Side-chain changes in a nanobody directed at a bacterial biotin/lipoyl-binding carrier protein

The site on this bacterial biotin/lipoyl-binding carrier protein sets nonpolar side chains among charged, mostly acidic ones, across strands and adjoining loops. A binder has to cover the nonpolar surface without stripping water from polar groups that it leaves unpaired.

Target sequence: MARVQVKAELTGNLWKIVVEEGQPVGADETLMILESMKMEIPVNAPQAGRVTKIHVREGQTVQEGQLLAEVD

Starting nanobody (VHH) sequence: EVQLVESGGGLVQAGGSLRLSCAASGFTEDVILEGWYRQAPGKQRVVVASIFRAGTTNYPDSVKGRFTISRDNAKNTVYLQMNSLKPEDTAVYYCAKVGDLDEEVTRHWGQGTQVTVSS

A model of the two together, with the target as the first chain:
Amino acid sequence: MARVQVKAELTGNLWKIVVEEGQPVGADETLMILESMKMEIPVNAPQAGRVTKIHVREGQTVQEGQLLAEVD
Amino acid sequence: EVQLVESGGGLVQAGGSLRLSCAASGFTEDVILEGWYRQAPGKQRVVVASIFRAGTTNYPDSVKGRFTISRDNAKNTVYLQMNSLKPEDTAVYYCAKVGDLDEEVTRHWGQGTQVTVSS
């Protein structure tokens, strides 16, 4: 059983989370949206699975490489 | 009350094109994202196109280059242009709209429109 970590690709503000822990998601489905320098950068599921953990909150500043969520 | 109504589905020969429409009514929330999903018999519903508040779009590899999402905010309508259709694109297509009202995020779904691609 492969658990996949979803990490921030750049530093930004966590604008909106659009899924919940426990929610099934498909590959490429948007989990949350970062905002950086007025750009909206979607964070998408890399594989189908279930969102097992969300490590961040809306409004939080996140750093490049920071763990955002887990999908398995 | 928010309602999403899909239209434009039907039967088309392989290689053909269809344009789906999704008209929203009663939506007063701030838009976060809009998308098209499809569900074939016996399979899970999967995303085939997304468009975000600022206009960025996203597609899975299976439809990239063939499907295009667009929107007309004045009409509260989102479109899916589907070209070079294949029998494996046969599914019920749903639109979805994610909004934010008073810090509450809600996902709204349409009833679906059938697309059947014959060889």

Numbering is sequential along each chain and follows no antibody scheme; residues belong to the binder unless marked as the target's. All structures and effects on binding are computed, and none has been tested by experiment.

Round 1 applies F52V+R53Y+V105K to the starting design, and predicted binding goes down. In CDR2, the smaller V52 loses target T30, while Y53 gives up target W15 and the salt bridge to target E40. In CDR3, K105 leaves target V18 for target I17 and pairs with target E58. Lost nonpolar coverage may outweigh the gains, although no change is isolated. The starting design remains the running best.

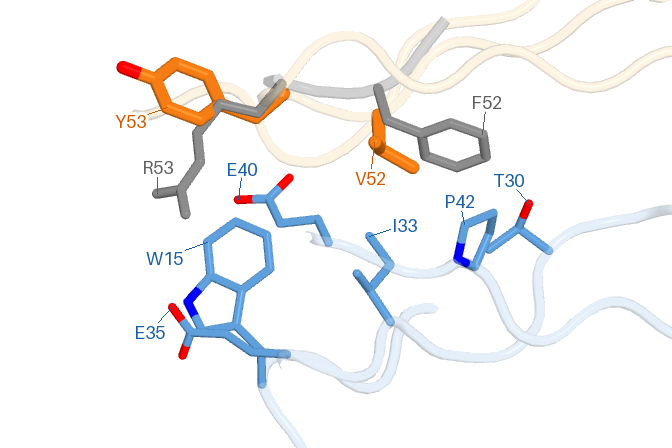
F52V and R53Y, with old side chains in gray, new ones in orange, and target W15, T30, I33, E35, E40 and P42 in blue. These views use one predicted model apiece and draw its polar contacts as dashes; a bond that most other predictions lack is treated as absent in the text.

In round 2, the F52Y variant is predicted to bind the target better. The ring still rests against target T30 and P42, though no longer target I33, and its added hydroxyl hydrogen-bonds to target T30. Tyrosine seems to suit this patch by combining a broad nonpolar face with a polar tip. F52Y is carried forward.

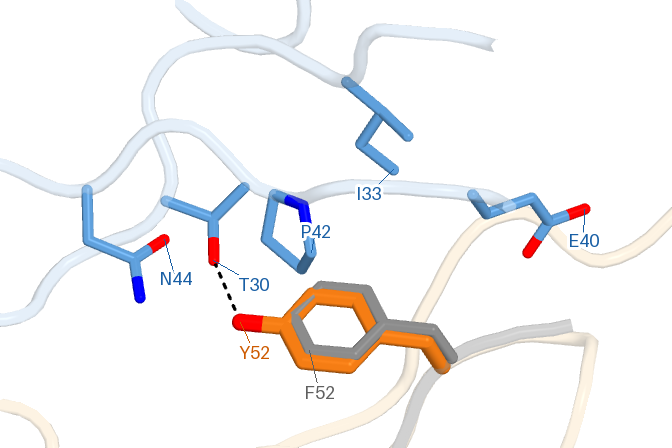
F52Y with target T30, I33, E40, P42 and N44.

R53L, in round 3, probably makes no difference to modeled binding. Leucine keeps the contact with target W15, and a backbone hydrogen bond to target E40 replaces the salt bridge. The charge therefore appears dispensable when these contacts are present. R53 stays.

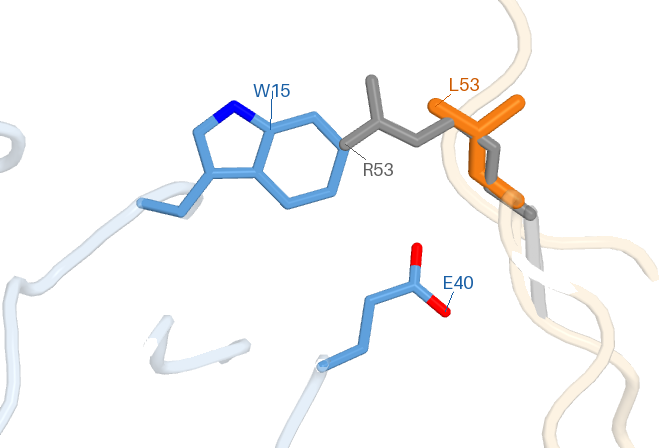
R53L with target W15 and E40.

With R107M in round 4, predicted binding falls. This CDR3 arginine hydrogen-bonds to the backbone of target V18, whereas methionine, which has no side-chain donor, makes no lasting contact. Losing that bond is a plausible cause, and R107 is retained.

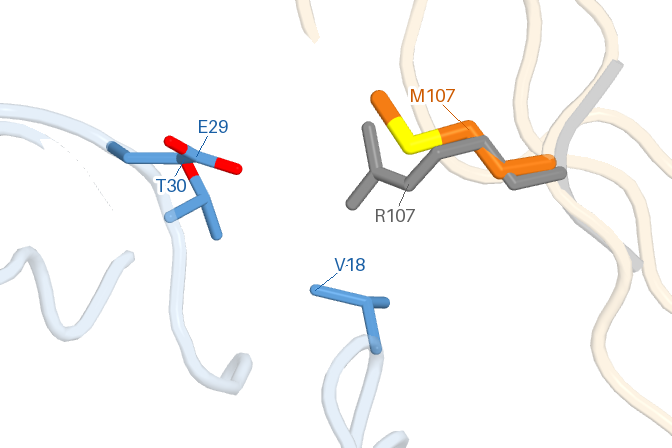
R107M with target V18, E29 and T30.

The Y52P+R53K+R107L variant of round 5 is predicted to bind far worse. It cannot be placed reliably on the target, so its contacts are unknown. Proline removes the ring and hydroxyl that meet target T30 and may distort CDR2, but the two lost arginines could also contribute. None of the changes is kept.

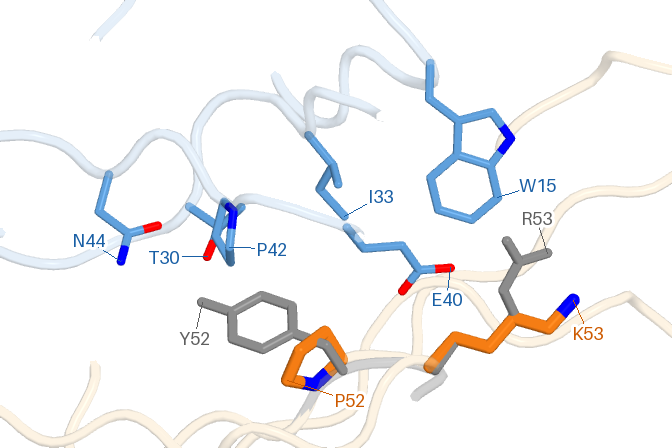
Y52P and R53K, laid onto the earlier design's pose, with target W15, T30, E40 and P42.

In round 6, Y52P+N58K+V98K is expected to impair binding severely. Again no dependable bound arrangement emerges. Besides the proline, lysines replace N58, which grazes target D28 and N44, and V98, which lies against target V18. A charge beside that valine may be costly, though Y52P is the change shared with round 5. The variant is dropped.

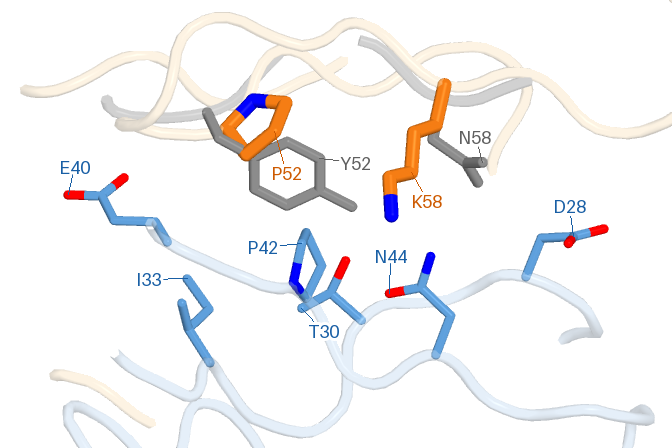
Y52P and N58K, laid onto the earlier design's pose, with target D28, T30, P42 and N44.

Round 7 brings N58S, and predicted binding stays put. The short CDR2 serine turns a glancing contact with target N44 into a hydrogen bond. Such a bond may gain little because it replaces bonds to water. The running best keeps N58.

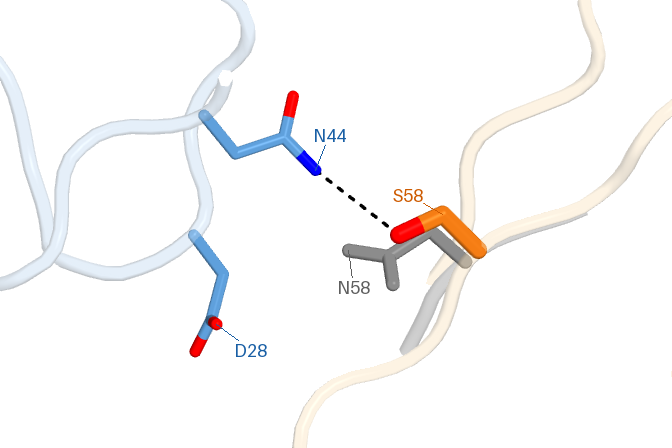
N58S with target D28 and N44.

In round 8, the A54L variant is predicted to bind the target better. Alanine in CDR2 scarcely reaches target E40, while leucine lies against it. Glutamate has nonpolar methylene groups below its carboxylate, and covering them may account for the gain. A54L joins F52Y in the running best.

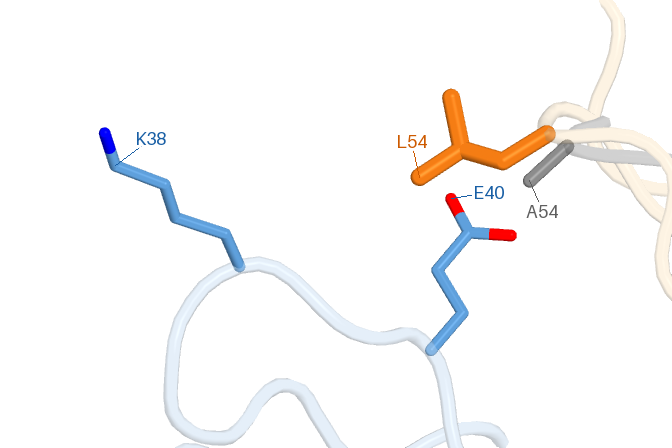
A54L with target K38 and E40.

E104R, in round 9, probably leaves modeled binding unchanged. Neither side chain at this CDR3 position holds a contact with the target. The neighboring E103 gains a salt bridge to target K16 but also approaches the like-charged target E58, effects that may cancel. The change is not kept.

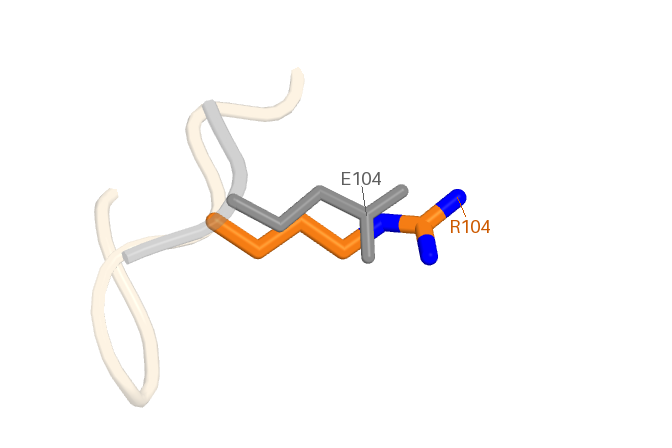
E104R, with no target residue close enough to draw.

With D30S in round 10, predicted binding holds level. This CDR1 position makes no persistent contact as either aspartate or serine, so removing its charge presumably matters little. D30 stays.

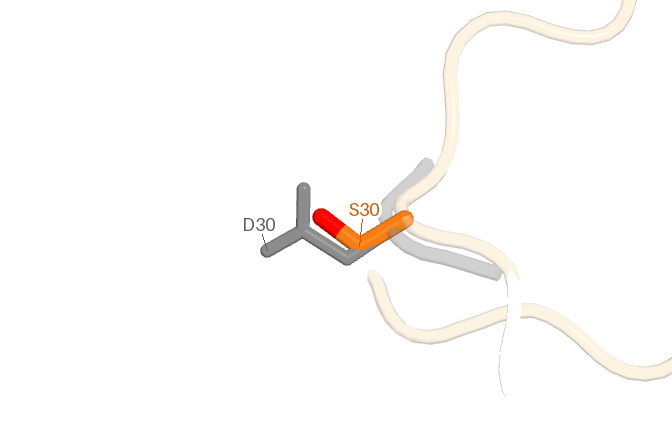
D30S, with no target residue close enough to draw.

The D102E variant of round 11 is predicted to bind about as well. The change lengthens a CDR3 acid by one methylene, and neither form engages the target consistently. The running best is unchanged.

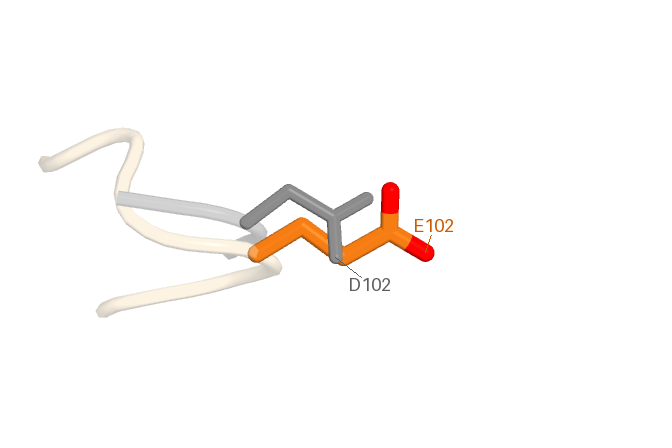
D102E, with no target residue close enough to draw.

In round 12, Y52T+R53F+R107S is expected to impair binding greatly. T52 hydrogen-bonds to target E40 but abandons target T30, I33 and P42, all of which the tyrosine covers in the running best. F53 makes a backbone bond to target E40 but loses target W15 and the salt bridges to target E35 and E40. Position 107 is marginal before and after. The new polar bonds apparently cannot make up for the uncovered surface, and the variant is dropped.

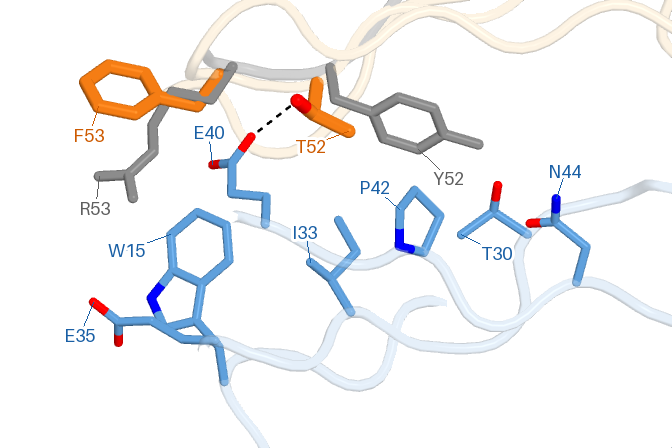
Y52T and R53F with target W15, T30, I33, E35, E40 and P42.

Round 13 makes the reversion Y52F, and predicted binding goes down. Phenylalanine still covers target T30, I33 and P42, but the hydrogen bond to target T30 disappears, and L33 loses target V18. Together with round 2, this points to a contribution from the hydroxyl itself. Y52 is retained.

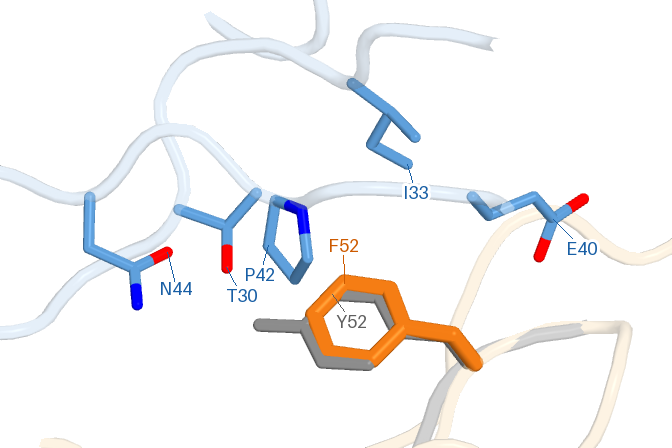
Y52F with target T30, I33, E40, P42 and N44.

In round 14, the Y52I+D100Q+R107Q variant is predicted to bind far worse. Its position on the target is too uncertain for contacts to be read. The changes remove both the tyrosine and the CDR3 charge that pairs with target K16, and their effects cannot be separated. None is carried forward.

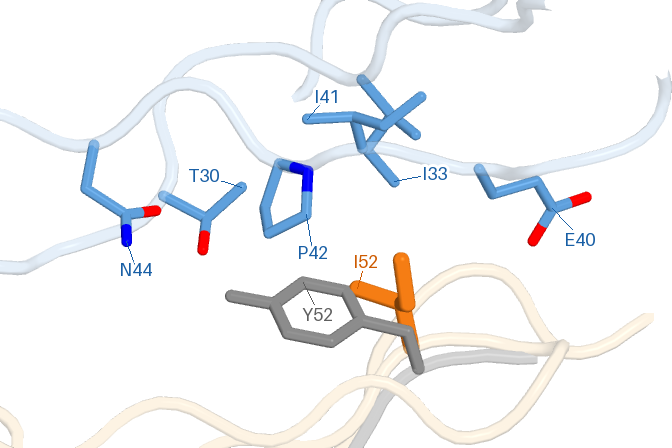
Y52I with target T30, I33, E40, I41, P42 and N44.

I32E+Y52M+R53V, in round 15, is expected to weaken binding sharply. In CDR1, I32 spans target W15, K16 and V18; glutamate keeps only the lysine, forming a salt bridge, and sits near the like-charged target E58. M52 reaches target I33, E40 and P42 but misses target T30, and V53 keeps target W15 without arginine's salt bridges. An acid on a largely nonpolar patch and the missing tyrosine are both likely costs. The running best stands.

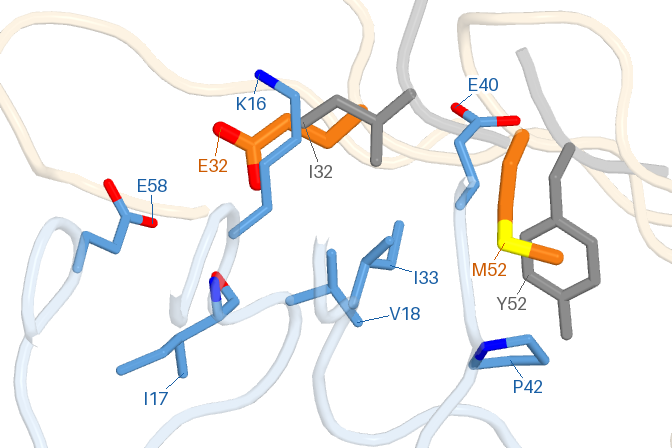
Y52M and I32E with target K16, V18, I33, E40, P42 and E58.

With Y52F+L54S+D100E in round 16, predicted binding drops steeply. F52 loses the hydrogen bond to target T30, S54 adds hydrogen bonds to target E40, and E100 keeps the salt bridge to target K16. R53 also loses its pairing with target E35. The drop exceeds that of Y52F alone, suggesting a further cost from the other changes. All three are discarded.

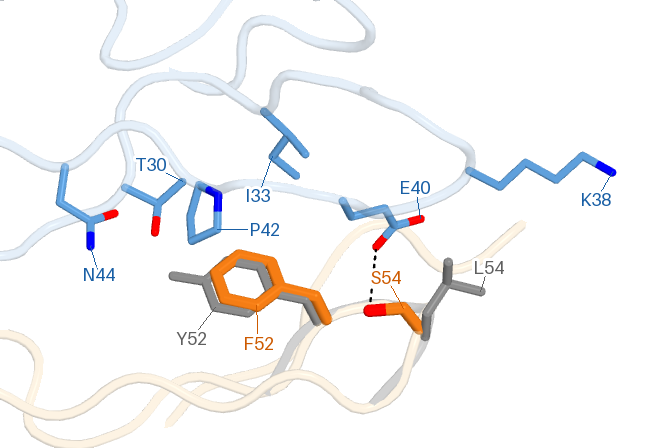
Y52F and L54S with target T30, I33, K38, E40 and P42.

In round 17, the D100E variant is predicted to bind about as well. The longer acid preserves the salt bridge to target K16 while nearing target E58, and V105 loses target V18. This neutral result makes L54S the likelier source of the extra loss in round 16, consistent with a preference for nonpolar bulk at position 54. The variant is not adopted.

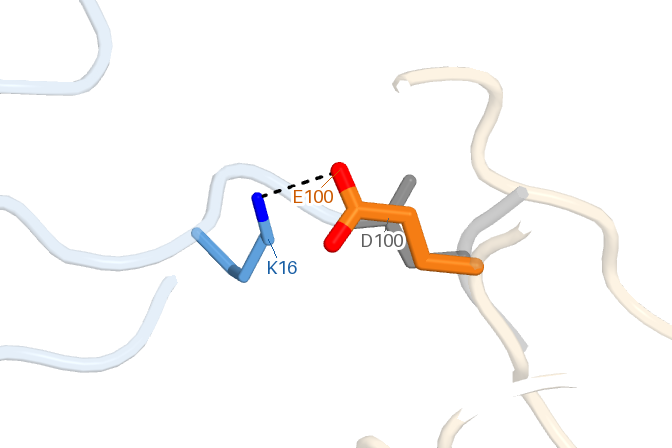
D100E with target K16.

V31L+N58T+D100E, in round 18, probably improves modeled binding. Position 31 only brushes target W15 in either form, and E100 behaves as in round 17. T58 hydrogen-bonds to target N44, as serine does, but also leans on target P42, while the framework residue P60 gains contact with target D28. Threonine's extra methyl group is a plausible source of the gain, although no variant isolates it. All three changes are kept.

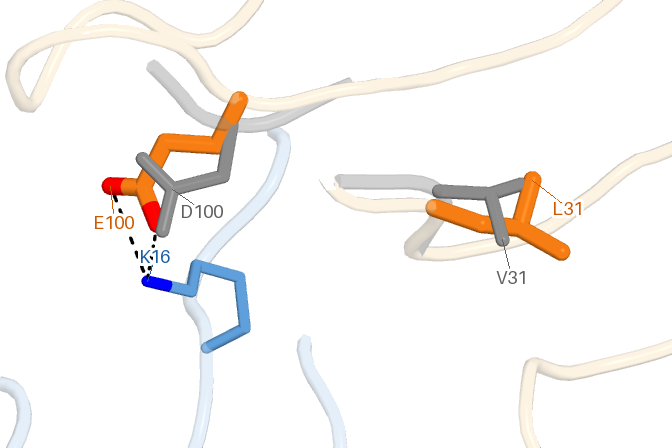
D100E and V31L with target K16.

The best design overall is that of round 18, which carries V31L+F52Y+A54L+N58T+D100E. It is predicted to bind far better than the starting design, and its interface is modeled with confidence.

Final sequence: EVQLVESGGGLVQAGGSLRLSCAASGFTEDLILEGWYRQAPGKQRVVVASIYRLGTTTYPDSVKGRFTISRDNAKNTVYLQMNSLKPEDTAVYYCAKVGELDEEVTRHWGQGTQVTVSS

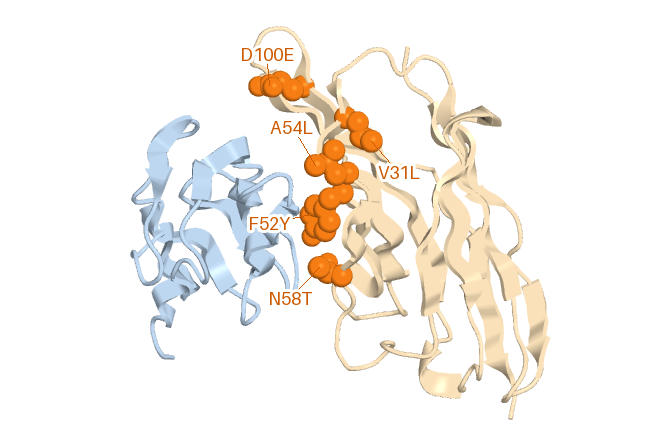
The final complex, with the target in pale blue, the binder in pale orange and side chains that differ from the start as orange spheres.

The predictions favor an interface centered on CDR2. Position 52 does best with tyrosine, which covers target T30, I33 and P42 and, in the final design, hydrogen-bonds to target T30 and N44. Position 54 favors leucine against target E40, a residue also held by backbone hydrogen bonds from positions 53 to 56. Position 53 accepts arginine or leucine against target W15, and threonine at 58 appears suited to target P42 and N44, on less direct evidence. Outside CDR2, the favored design keeps nonpolar I32 and L33 around target V18 and an acid at position 100, either aspartate or glutamate, facing target K16.

The predictions argue against replacing Y52, even with phenylalanine, and against exchanging R107 for methionine, although that arginine's contacts are slight in later models. An acid at 32 and serine at 54 are suspect, but appear only alongside other changes. Single changes at 30, 102 and 104, which lack lasting contacts, bring no predicted benefit, and added hydrogen bonds seem most useful where nonpolar contact accompanies them.